Fitting a minibinder to an atypical PilZ domain receptor

How can a small helical protein grip a surface where greasy side chains lie among charges of both signs? Burying a hydrophobic patch can pay well, but burying a charge without a partner is costly. That was the problem at this site on the atypical PilZ domain-containing cyclic di-GMP receptor of Panacagrimonas perspica, where an arginine-rich helical face adjoins a loop near the start of the chain.

Target sequence: MGTMAMDDLPRDPFDALPHYAERLRAEFEPLPHAPDADTCAQLEHEASALLMSLLAIEENAVARSGDDETESGPEFQRLERKLDLVLELLSARLFEASAPSERNVQMSAAGARWALGGSAPAPGSAGIVSIYVHRLLPRALRLPAEVLHDEAGWLRLRFLEVGEACRELLVRHVFQQHRRHLAGTRRAQRTP

Starting binder, 63 residues in three helices with connecting loops: MSKKLSEKEYELYYKVFKEFVYEEAEEEGKTPEEIHDIYLKHMLENGNISEELFEDFLERFKN

This is the structural model for those sequences.
Amino acid sequence: MGTMAMDDLPRDPFDALPHYAERLRAEFEPLPHAPDADTCAQLEHEASALLMSLLAIEENAVARSGDDETESGPEFQRLERKLDLVLELLSARLFEASAPSERNVQMSAAGARWALGGSAPAPGSAGIVSIYVHRLLPRALRLPAEVLHDEAGWLRLRFLEVGEACRELLVRHVFQQHRRHLAGTRRAQRTP
Amino acid sequence: MSKKLSEKEYELYYKVFKEFVYEEAEEEGKTPEEIHDIYLKHMLENGNISEELFEDFLERFKN
């Protein structure tokens, strides 16, 4: 334990890391035992695949916004909007009543947290966190996680058994969300 | 829980941040320095980055 100064210490590990806040569907399923190594490896593999797909989709959208608009820019943009509408309608059907509630999620490459209306599982409880990190995709980012010390009505989760490659994807995901926000601000400032 | 990021973690976060800064600068027709400051200010003002990491990013960008 390093030197404690009242205002100089991070309040928790998430405050020391870049993170974002978004209203996302999320849940945590506590388990009687921490997931075994095979389960953790499978979850990490699936999480990495999802993150790679999302980053590829988001990179294409940014690249398209910077393209020359003389060729098929307007027609391509119209096609993208139609595709988004189709995905929105499909997501509504797939997010039926069984989908978890929306929460004000704070997420970093190391974990996630959100407010609870009730008591949290005991600190050290292990389980699986599921976070729907993209509005149009009815597929959750799922990782093994453990409950950190409870702070007054918050669920605070640390991701478990995340390898370096998956960690990099999580970091990229975090900054991509900030890029998306700044792109929205940039567009507003550019409109006369 | 560590109070301080490892050097490897600092390197990873900055690598990814620098990539986004250069991509955004190209798209906006602005300097990387200008975009770098916009991103950091945005995150700091919203409480999405610690002061320690903010200072580390500033120092790394000078090089």
């Amino acid at each position: 334990m390093g030197t404690m100064a009242m205002d100089d210490l991070p309040r928790d590990p998430f405050d020391a890391l870049p993170h974002y806040a978004e209203r996302l569907r999320a849940e945590f399923e506590p388990l009687p035992h921490a997931p075994d190594a095979d389960t953790c490896a499978q979850l990490e593999h699936e999480a990495s695949a999802l993150l790679m797909s999302l980053l590829a989709i988001e990179e294409n959208a940014v690249a398209r916004s910077g393209d020359d608009e003389t060729e098929s820019g307007p027609e391509f943009q119209r096609l993208e909007r139609k595709l988004d509408l189709v995905l929105e309608l499909l997501s509504a059907r797939l997010f039926e009543a069984s989908a978890p509630s929306e929460r004000n999620v704070q997420m970093s490459a190391a974990g996630a947290r959100w407010a609870l209306g009730g008591s949290a599982p005991a600190p050290g409880s292990a389980g699986i966190v599921s976070i729907y990190v993209h509005r149009l995709l009815p597929r959750a980012l799922r990782l093994p996680a453990e409950v950190l010390h409870d702070e007054a009505g918050w669920l605070r989760l640390r991701f478990l058994e995340v390898g370096e490659a998956c960690r990099e994807l999580l970091v990229r995901h975090v900054f991509q969300q900030h890029r998306r926000h700044l792109a929205g601000t940039r567009r507003a400032q550019r409109t006369p | 829980m560590s109070k301080k990021l490892s050097e490897k973690e600092y390197e990873l976060y900055y690598k990814v941040f620098k990539e986004f800064v250069y991509e955004e600068a190209e798209e906006e027709g602005k300097t990387p320095e200008e975009i770098h400051d916009i991103y950091l200010k945005h995150m700091l003002e919203n409480g999405n980055i610690s002061e320690e990491l903010f200072e580390d990013f500033l120092e790394r960008f000078k090089n």

All structures and binding outcomes here came from computation, and none was measured. In each round, a script edited the binder's parent sequence, meaning the best design so far.

Round 1 introduced p.Met1Leu + p.Glu27Arg. The binder's terminal Met1 had rested on target Leu148, while Glu27, in the first helix, only grazed target Val62, Gly66 and Arg179. Computed against the parent sequence, the pair was strongly positive for binding, and both edits were carried forward. Leu1 made no lasting contact, but Arg27 formed a salt bridge with target Glu59. That bridge plausibly outweighed the repulsion from nearby target Arg179, although neither edit was tested alone.

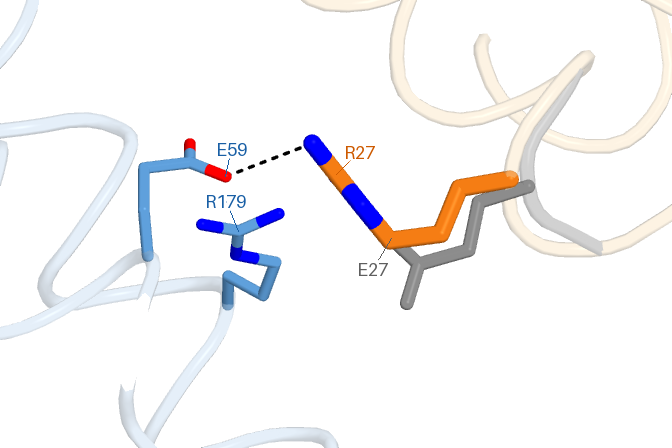
The p.Glu27Arg edit beside target Glu59 and Arg179, with the old binder overlaid on the new pose, the old side chain gray, the new one orange and target residues blue. Here and below, any dashes link polar atoms that lie close in one sampled model; only those that persist from model to model count as bonds in the text.

Round 2 tried p.Leu1Phe + p.Arg27Ile, replacing the unengaged Leu1 and the arginine paired with target Glu59. In the presence of these edits, predicted binding appeared diminished, and the parent sequence stayed. Phe1 found no steady partner, and Ile27 lay against target Val62. A small hydrophobic contact was probably a poor exchange for the salt bridge.

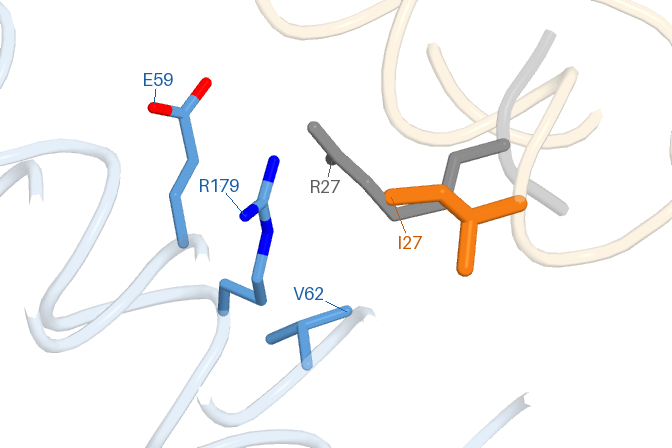
The p.Arg27Ile edit with target Glu59, Val62 and Arg179.

Round 3 combined p.Leu5Phe + p.Phe20Pro. In the binder's opening loop, Leu5 had touched target Leu17, and in its first helix Phe20 had leaned on target Phe175 and Arg179. The edits left the modelled hold on the target much looser, and were dropped. No reliable pose emerged, so contacts could not explain the result. Proline was the natural suspect, since it both removes the aromatic ring and disrupts helical hydrogen bonding.

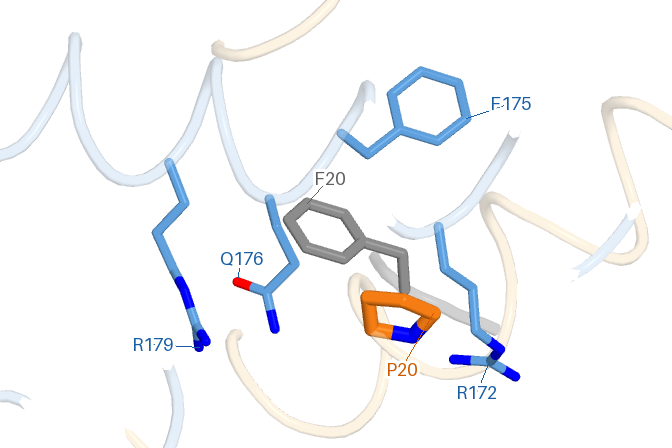
The p.Phe20Pro edit, overlaid on the parent's pose, with target Arg172, Phe175, Gln176 and Arg179.

Round 4 made p.Phe17Asn + p.Ile38Leu. The binder's Phe17 had met target Phe175, and Ile38, in the second helix, had met target Leu182. This variant was predicted to bind far less avidly than the parent sequence and was discarded. Both new residues kept the same partners, but a small polar amide against a phenyl ring seemed a likelier cause than swapping one aliphatic isomer for another.

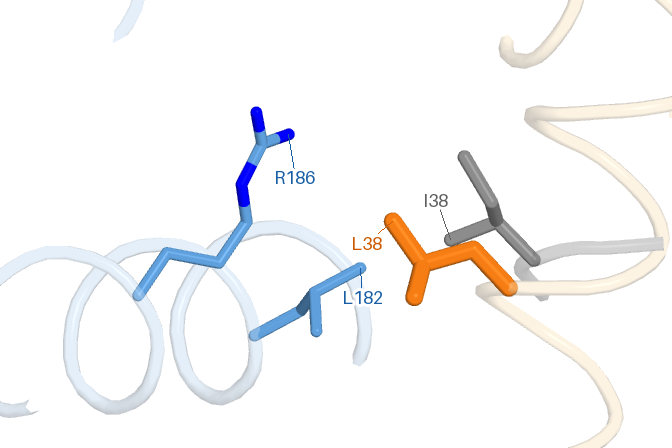
The p.Ile38Leu edit with target Leu182 and Arg186.

Round 5 tested p.Glu19Tyr + p.Arg27Tyr. The binder's Glu19 had paired with target Arg172 while sitting near the like-charged target Glu168, and Arg27 had paired with target Glu59. From the prediction, I'd call this a heavy loser for binding, and it was not kept. The variant could not be placed with confidence, though giving up two salt bridges at once may have been responsible.

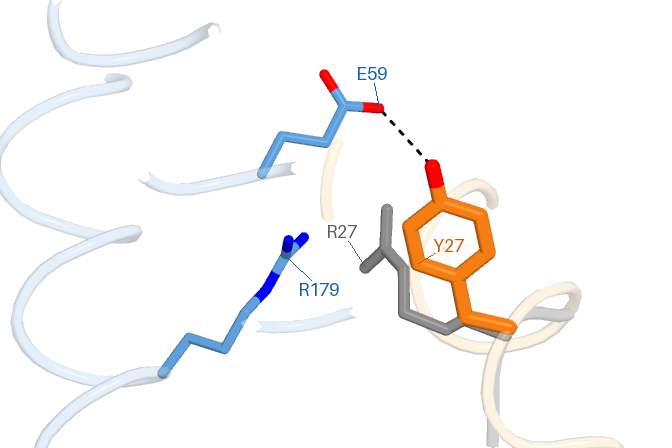
The p.Arg27Tyr edit with target Glu59 and Arg179.

Round 6 brought p.Met43Gln + p.Ile49Val. Met43, in the binder's second helix, had nestled against target Phe175 and His178, and Ile49, in the following loop, had brushed target Pro18 and His19. The complex was predicted to be much looser than with the parent sequence, which was retained. The binder shifted, Val49 settled on target Pro18, and Gln43 hydrogen-bonded to target His178 but lost Phe175. The new bond apparently could not replace methionine's nonpolar packing.

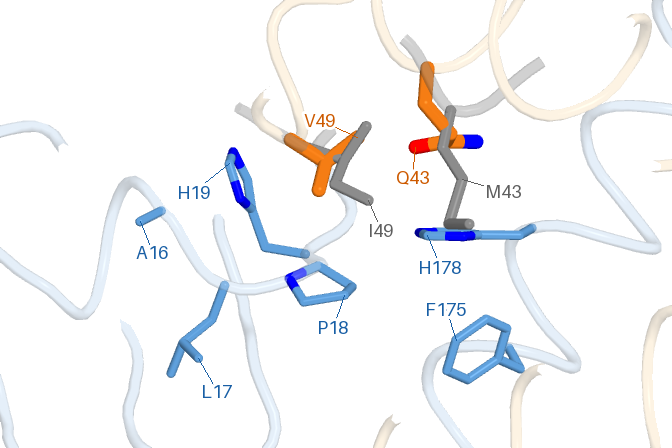
The p.Met43Gln + p.Ile49Val edits with target Pro18, His19, Phe175 and His178.

Round 7 paired p.Glu23Ser + p.Met43Phe, changing a first-helix glutamate bridged to target Arg172 and the methionine beside target Phe175 and His178. Computed against the parent sequence, the outcome was negative for binding, and neither edit was kept. Phe43 preserved both contacts, whereas Ser23 held on to nothing. The missing salt bridge was the simplest explanation, though the rigid ring may also have fitted less well.

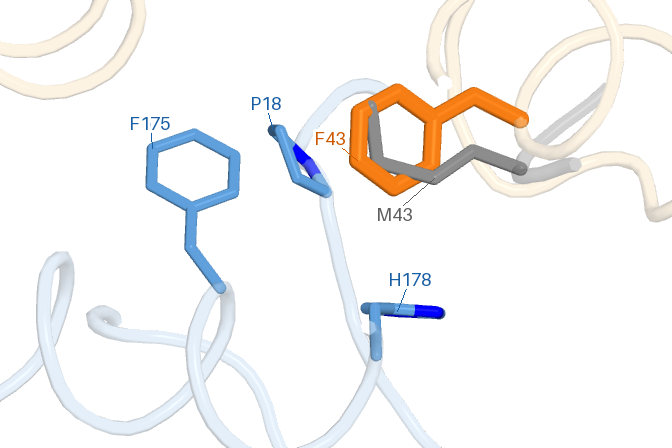
The p.Met43Phe edit with target Pro18, Phe175 and His178.

Round 8 applied p.Lys3Pro + p.Glu24Ala. The binder's Lys3 had only skimmed target Pro10, while Glu24, in the first helix, lay along target Arg179 and formed a salt bridge with it. With these edits, modelled binding appeared weakened, so the parent sequence stood. Pro3 came lightly against target Pro13, and Ala24 had no stable contact. Leaving the target arginine without this acidic partner probably accounted for the decline.

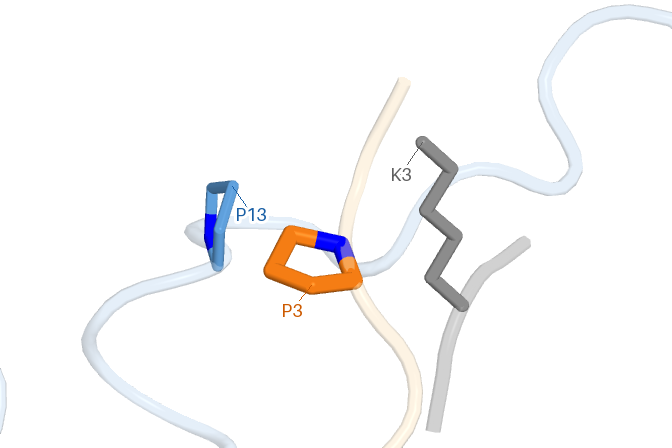
The p.Lys3Pro edit near target Pro13, with the old binder overlaid on the new pose.

Round 9 examined p.Ser2Thr + p.Glu28Phe. The binder's Ser2 had no regular partner, and Glu28, late in the first helix, was bridged to target Arg186. The pair left the predicted hold looser and was set aside. Neither new residue engaged the target. A ring can stack on arginine, but Phe28 did not, which suggested that charge was what counted here.

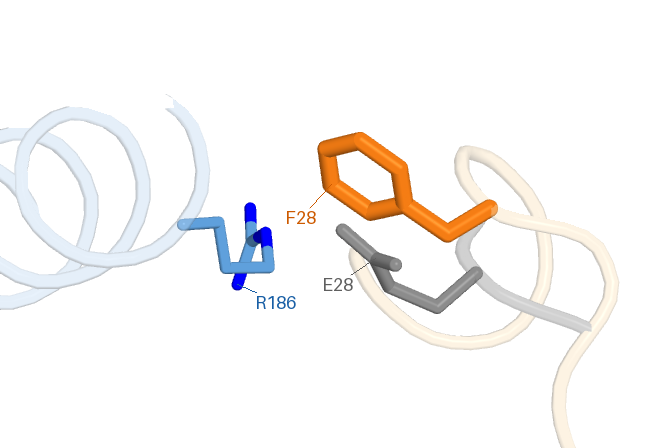
The p.Glu28Phe edit with target Arg186.

Round 10 introduced p.Val16Ile + p.Phe20Asn in the first helix. Val16 had sat against target Glu168, Val171 and Arg172, and Phe20 against target Phe175 and Arg179. The variant was expected to bind much less avidly, and the parent sequence remained. Ile16 added a contact with target Phe175, while Asn20 lost that ring and hydrogen-bonded to target Arg179. As in round 6, trading hydrophobic surface for a hydrogen bond seemed a bad bargain.

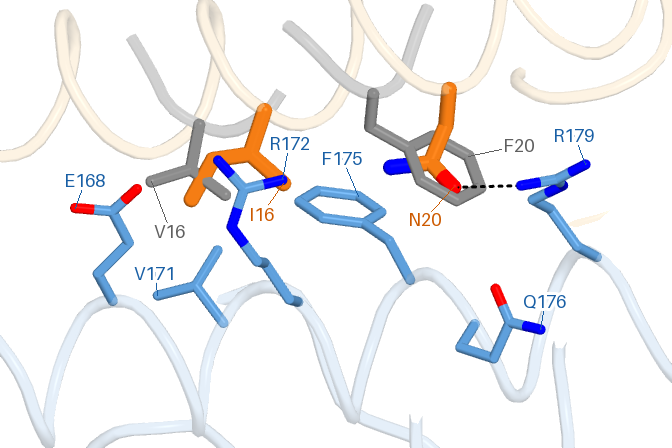
The p.Val16Ile + p.Phe20Asn edits with target Glu168, Val171, Arg172, Phe175 and Arg179.

Round 11 tried p.Phe17Met + p.Glu24Asp, at the binder residues facing target Phe175 and Arg179 respectively. I'd call the pair neutral for predicted binding, and the parent sequence was unchanged. Met17 still touched target Phe175, and the shorter Asp24 kept the salt bridge. Set beside the asparagine and alanine tried earlier, this suggested that position 17 needed hydrophobic character and position 24 a negative charge, with some freedom of shape.

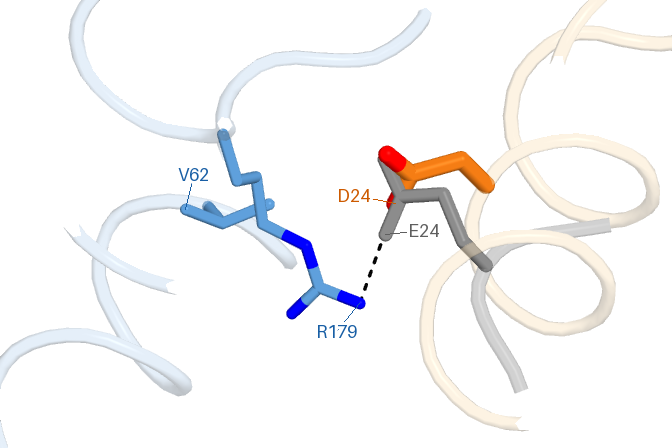
The p.Glu24Asp edit with target Val62 and Arg179.

Round 12 made p.Leu12Gln + p.Met43Asn. Leu12, early in the binder's first helix, had lain on target Arg167 and Glu168, and Met43 on target Phe175 and His178. The modelled complex was far looser than the parent's, and the edits were abandoned. Gln12 hydrogen-bonded to target Arg167 and Asn43 to target His178, but each lost its other partner. Amides must shed water to enter an interface, and these bonds probably did not repay that cost.

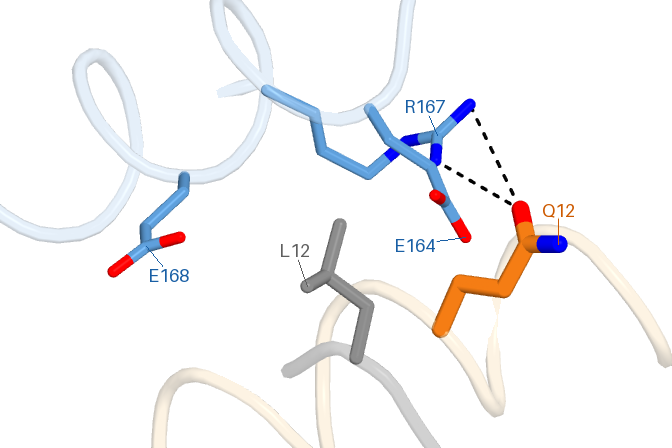
The p.Leu12Gln edit with target Glu164, Arg167 and Glu168.

Round 13 combined p.Lys3Glu + p.Leu53Gly. The binder's Lys3 had grazed target Pro10, and Leu53, in the third helix, had covered target Leu17 and Pro18. Computed against the parent sequence, the result was positive for binding, and both edits were adopted. Glu3 just reached target Pro13, and Gly53 just reached target Ala16. The telling changes lay elsewhere: binder Met43 and Ile49 closed onto target Pro18, and binder Ser50 made a backbone-to-backbone hydrogen bond with target Asp15. Removing the leucine may have let the target loop come closer, although the charge reversal could also have contributed.

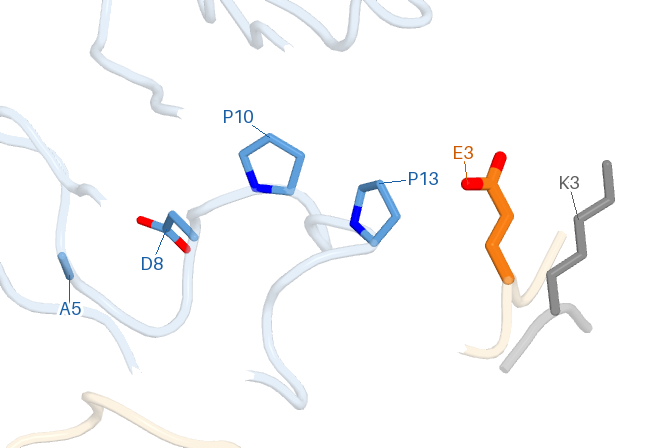
The p.Lys3Glu edit with target Ala5, Asp8, Pro10 and Pro13.

Round 14 tested p.Leu12Phe + p.Glu19Lys. The binder's Leu12 now touched target Glu164, Arg167 and Glu168, and Glu19 was paired with target Arg172. In the presence of these edits, predicted binding appeared enhanced, and the variant became the parent sequence. Phe12 lay on target Glu164 and Arg167, while Lys19 switched to a salt bridge with target Glu168. Binder Glu3 also engaged target Leu148 and His149. The ring may have covered arginine's long side chain better, and lysine may have suited the neighbouring acid, but their shares could not be separated.

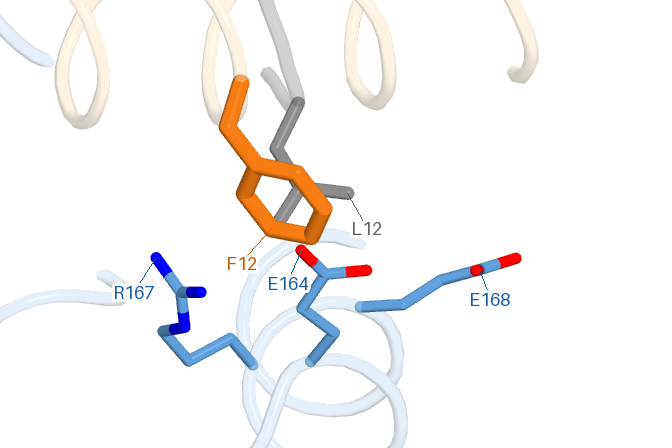
The p.Leu12Phe edit with target Glu164, Arg167 and Glu168.

Round 15 brought p.Glu9Tyr + p.Ser50Tyr. Glu9, in the binder's first helix, had formed a salt bridge with target Arg158, and the loop residue Ser50 had hydrogen-bonded to the backbone of target Asp15. The edits left the computed hold much looser and were rejected. Tyr9 reached target Pro10, Leu17, Ala110 and Arg167, while Tyr50 met target Phe14 and His19 and hydrogen-bonded to target Arg113. However, the pose moved, and binder Ser2 and Glu3 lost hydrogen bonds. The bulky rings probably made their contacts by displacing better ones.

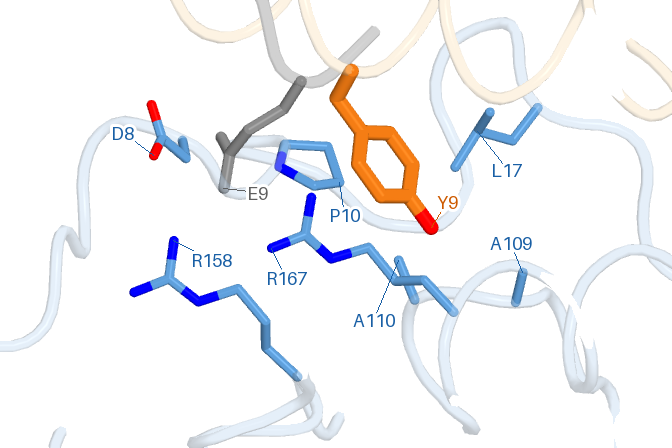
The p.Glu9Tyr edit with target Pro10, Leu17, Ala110, Arg158 and Arg167.

Round 16 applied p.Glu3Val + p.Glu28Gln. The binder's Glu3 had rested on target Leu148 and hydrogen-bonded to target His149, and Glu28 had bridged to target Arg186. The variant was predicted to bind less avidly, so the parent sequence stayed. Val3 touched target Pro13 and Leu148 without those hydrogen bonds, and binder Ser2 and Lys4 let go of target Arg158. Gln28, similar in shape to glutamate but neutral, lost its partner. Both losses could have mattered.

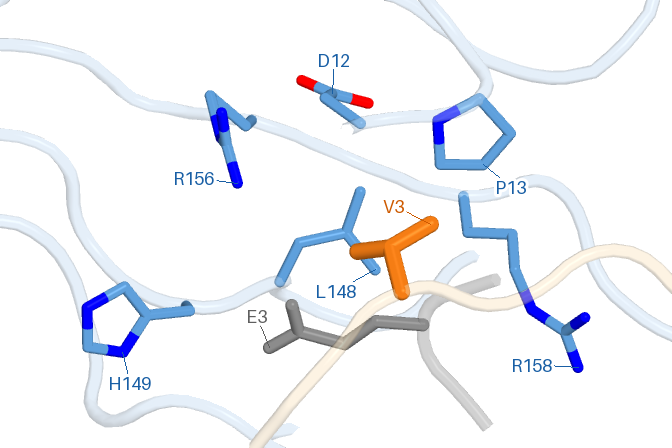
The p.Glu3Val edit with target Pro13, Leu148, His149 and Arg158.

Round 17 paired p.Leu1Asn + p.Asn48Gln. The binder's Leu1 was unengaged, while the loop residue Asn48 touched target His19 and His178 and bonded to His19 through its backbone. I'd call the pair neutral for modelled binding, and it was not carried forward. Asn1 stayed free. Gln48 kept the backbone bonds, touched target Tyr20 and added a hydrogen bond to target His178. The backbone, which both residues share, perhaps did most of the work.

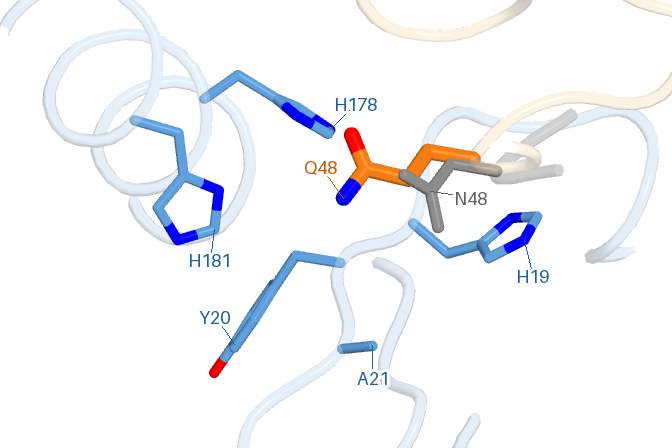
The p.Asn48Gln edit with target His19, Tyr20 and His178.

The best design overall came from round 14 and carried p.Met1Leu + p.Lys3Glu + p.Leu12Phe + p.Glu19Lys + p.Glu27Arg + p.Leu53Gly. It was predicted to bind far better than the starting binder, with a confidently modelled interface.

Final binder: LSEKLSEKEYEFYYKVFKKFVYEEAEREGKTPEEIHDIYLKHMLENGNISEEGFEDFLERFKN

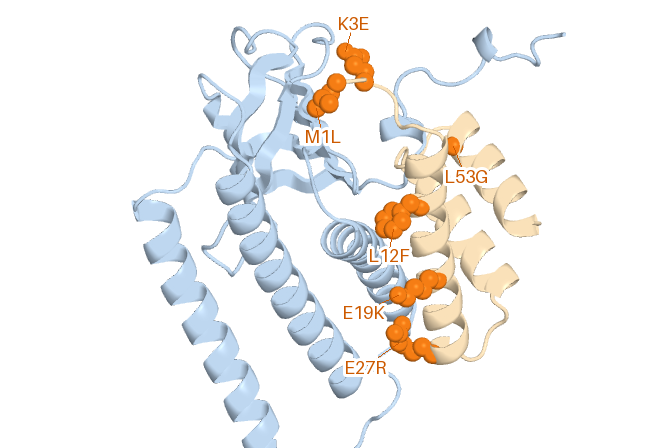
The whole final complex, with the target pale blue, the binder pale orange and side chains that differ from the start shown as orange spheres.

Although edits always came in pairs, the predictions favored a consistent pattern. The centre called for hydrophobic binder side chains: Phe12 over target Arg167, Tyr13 and Val16 on target Val171, Phe20 and phenylalanine or methionine at 17 on target Phe175, and Met43 by target His178 and Pro18. Around it they favored matched charges, with binder Glu9, Glu23, an acid at 24 and Glu28 facing target Arg158, Arg172, Arg179 and Arg186 respectively, and binder Lys19 facing target Glu168. Arginine was the preferred residue at binder position 27, though its bridge to target Glu59 was absent from the final model.

At the edges, the predictions favored binder Glu3 beside target His149, backbone hydrogen bonds from binder residues 47, 48 and 50 to target His19 and Asp15, and glycine over leucine at 53. Position 1 seemed to matter little. They argued against amides in the hydrophobic centre, proline within the first helix, uncharged replacements for salt-bridging residues, and bulky rings that gain contacts at the expense of the pose.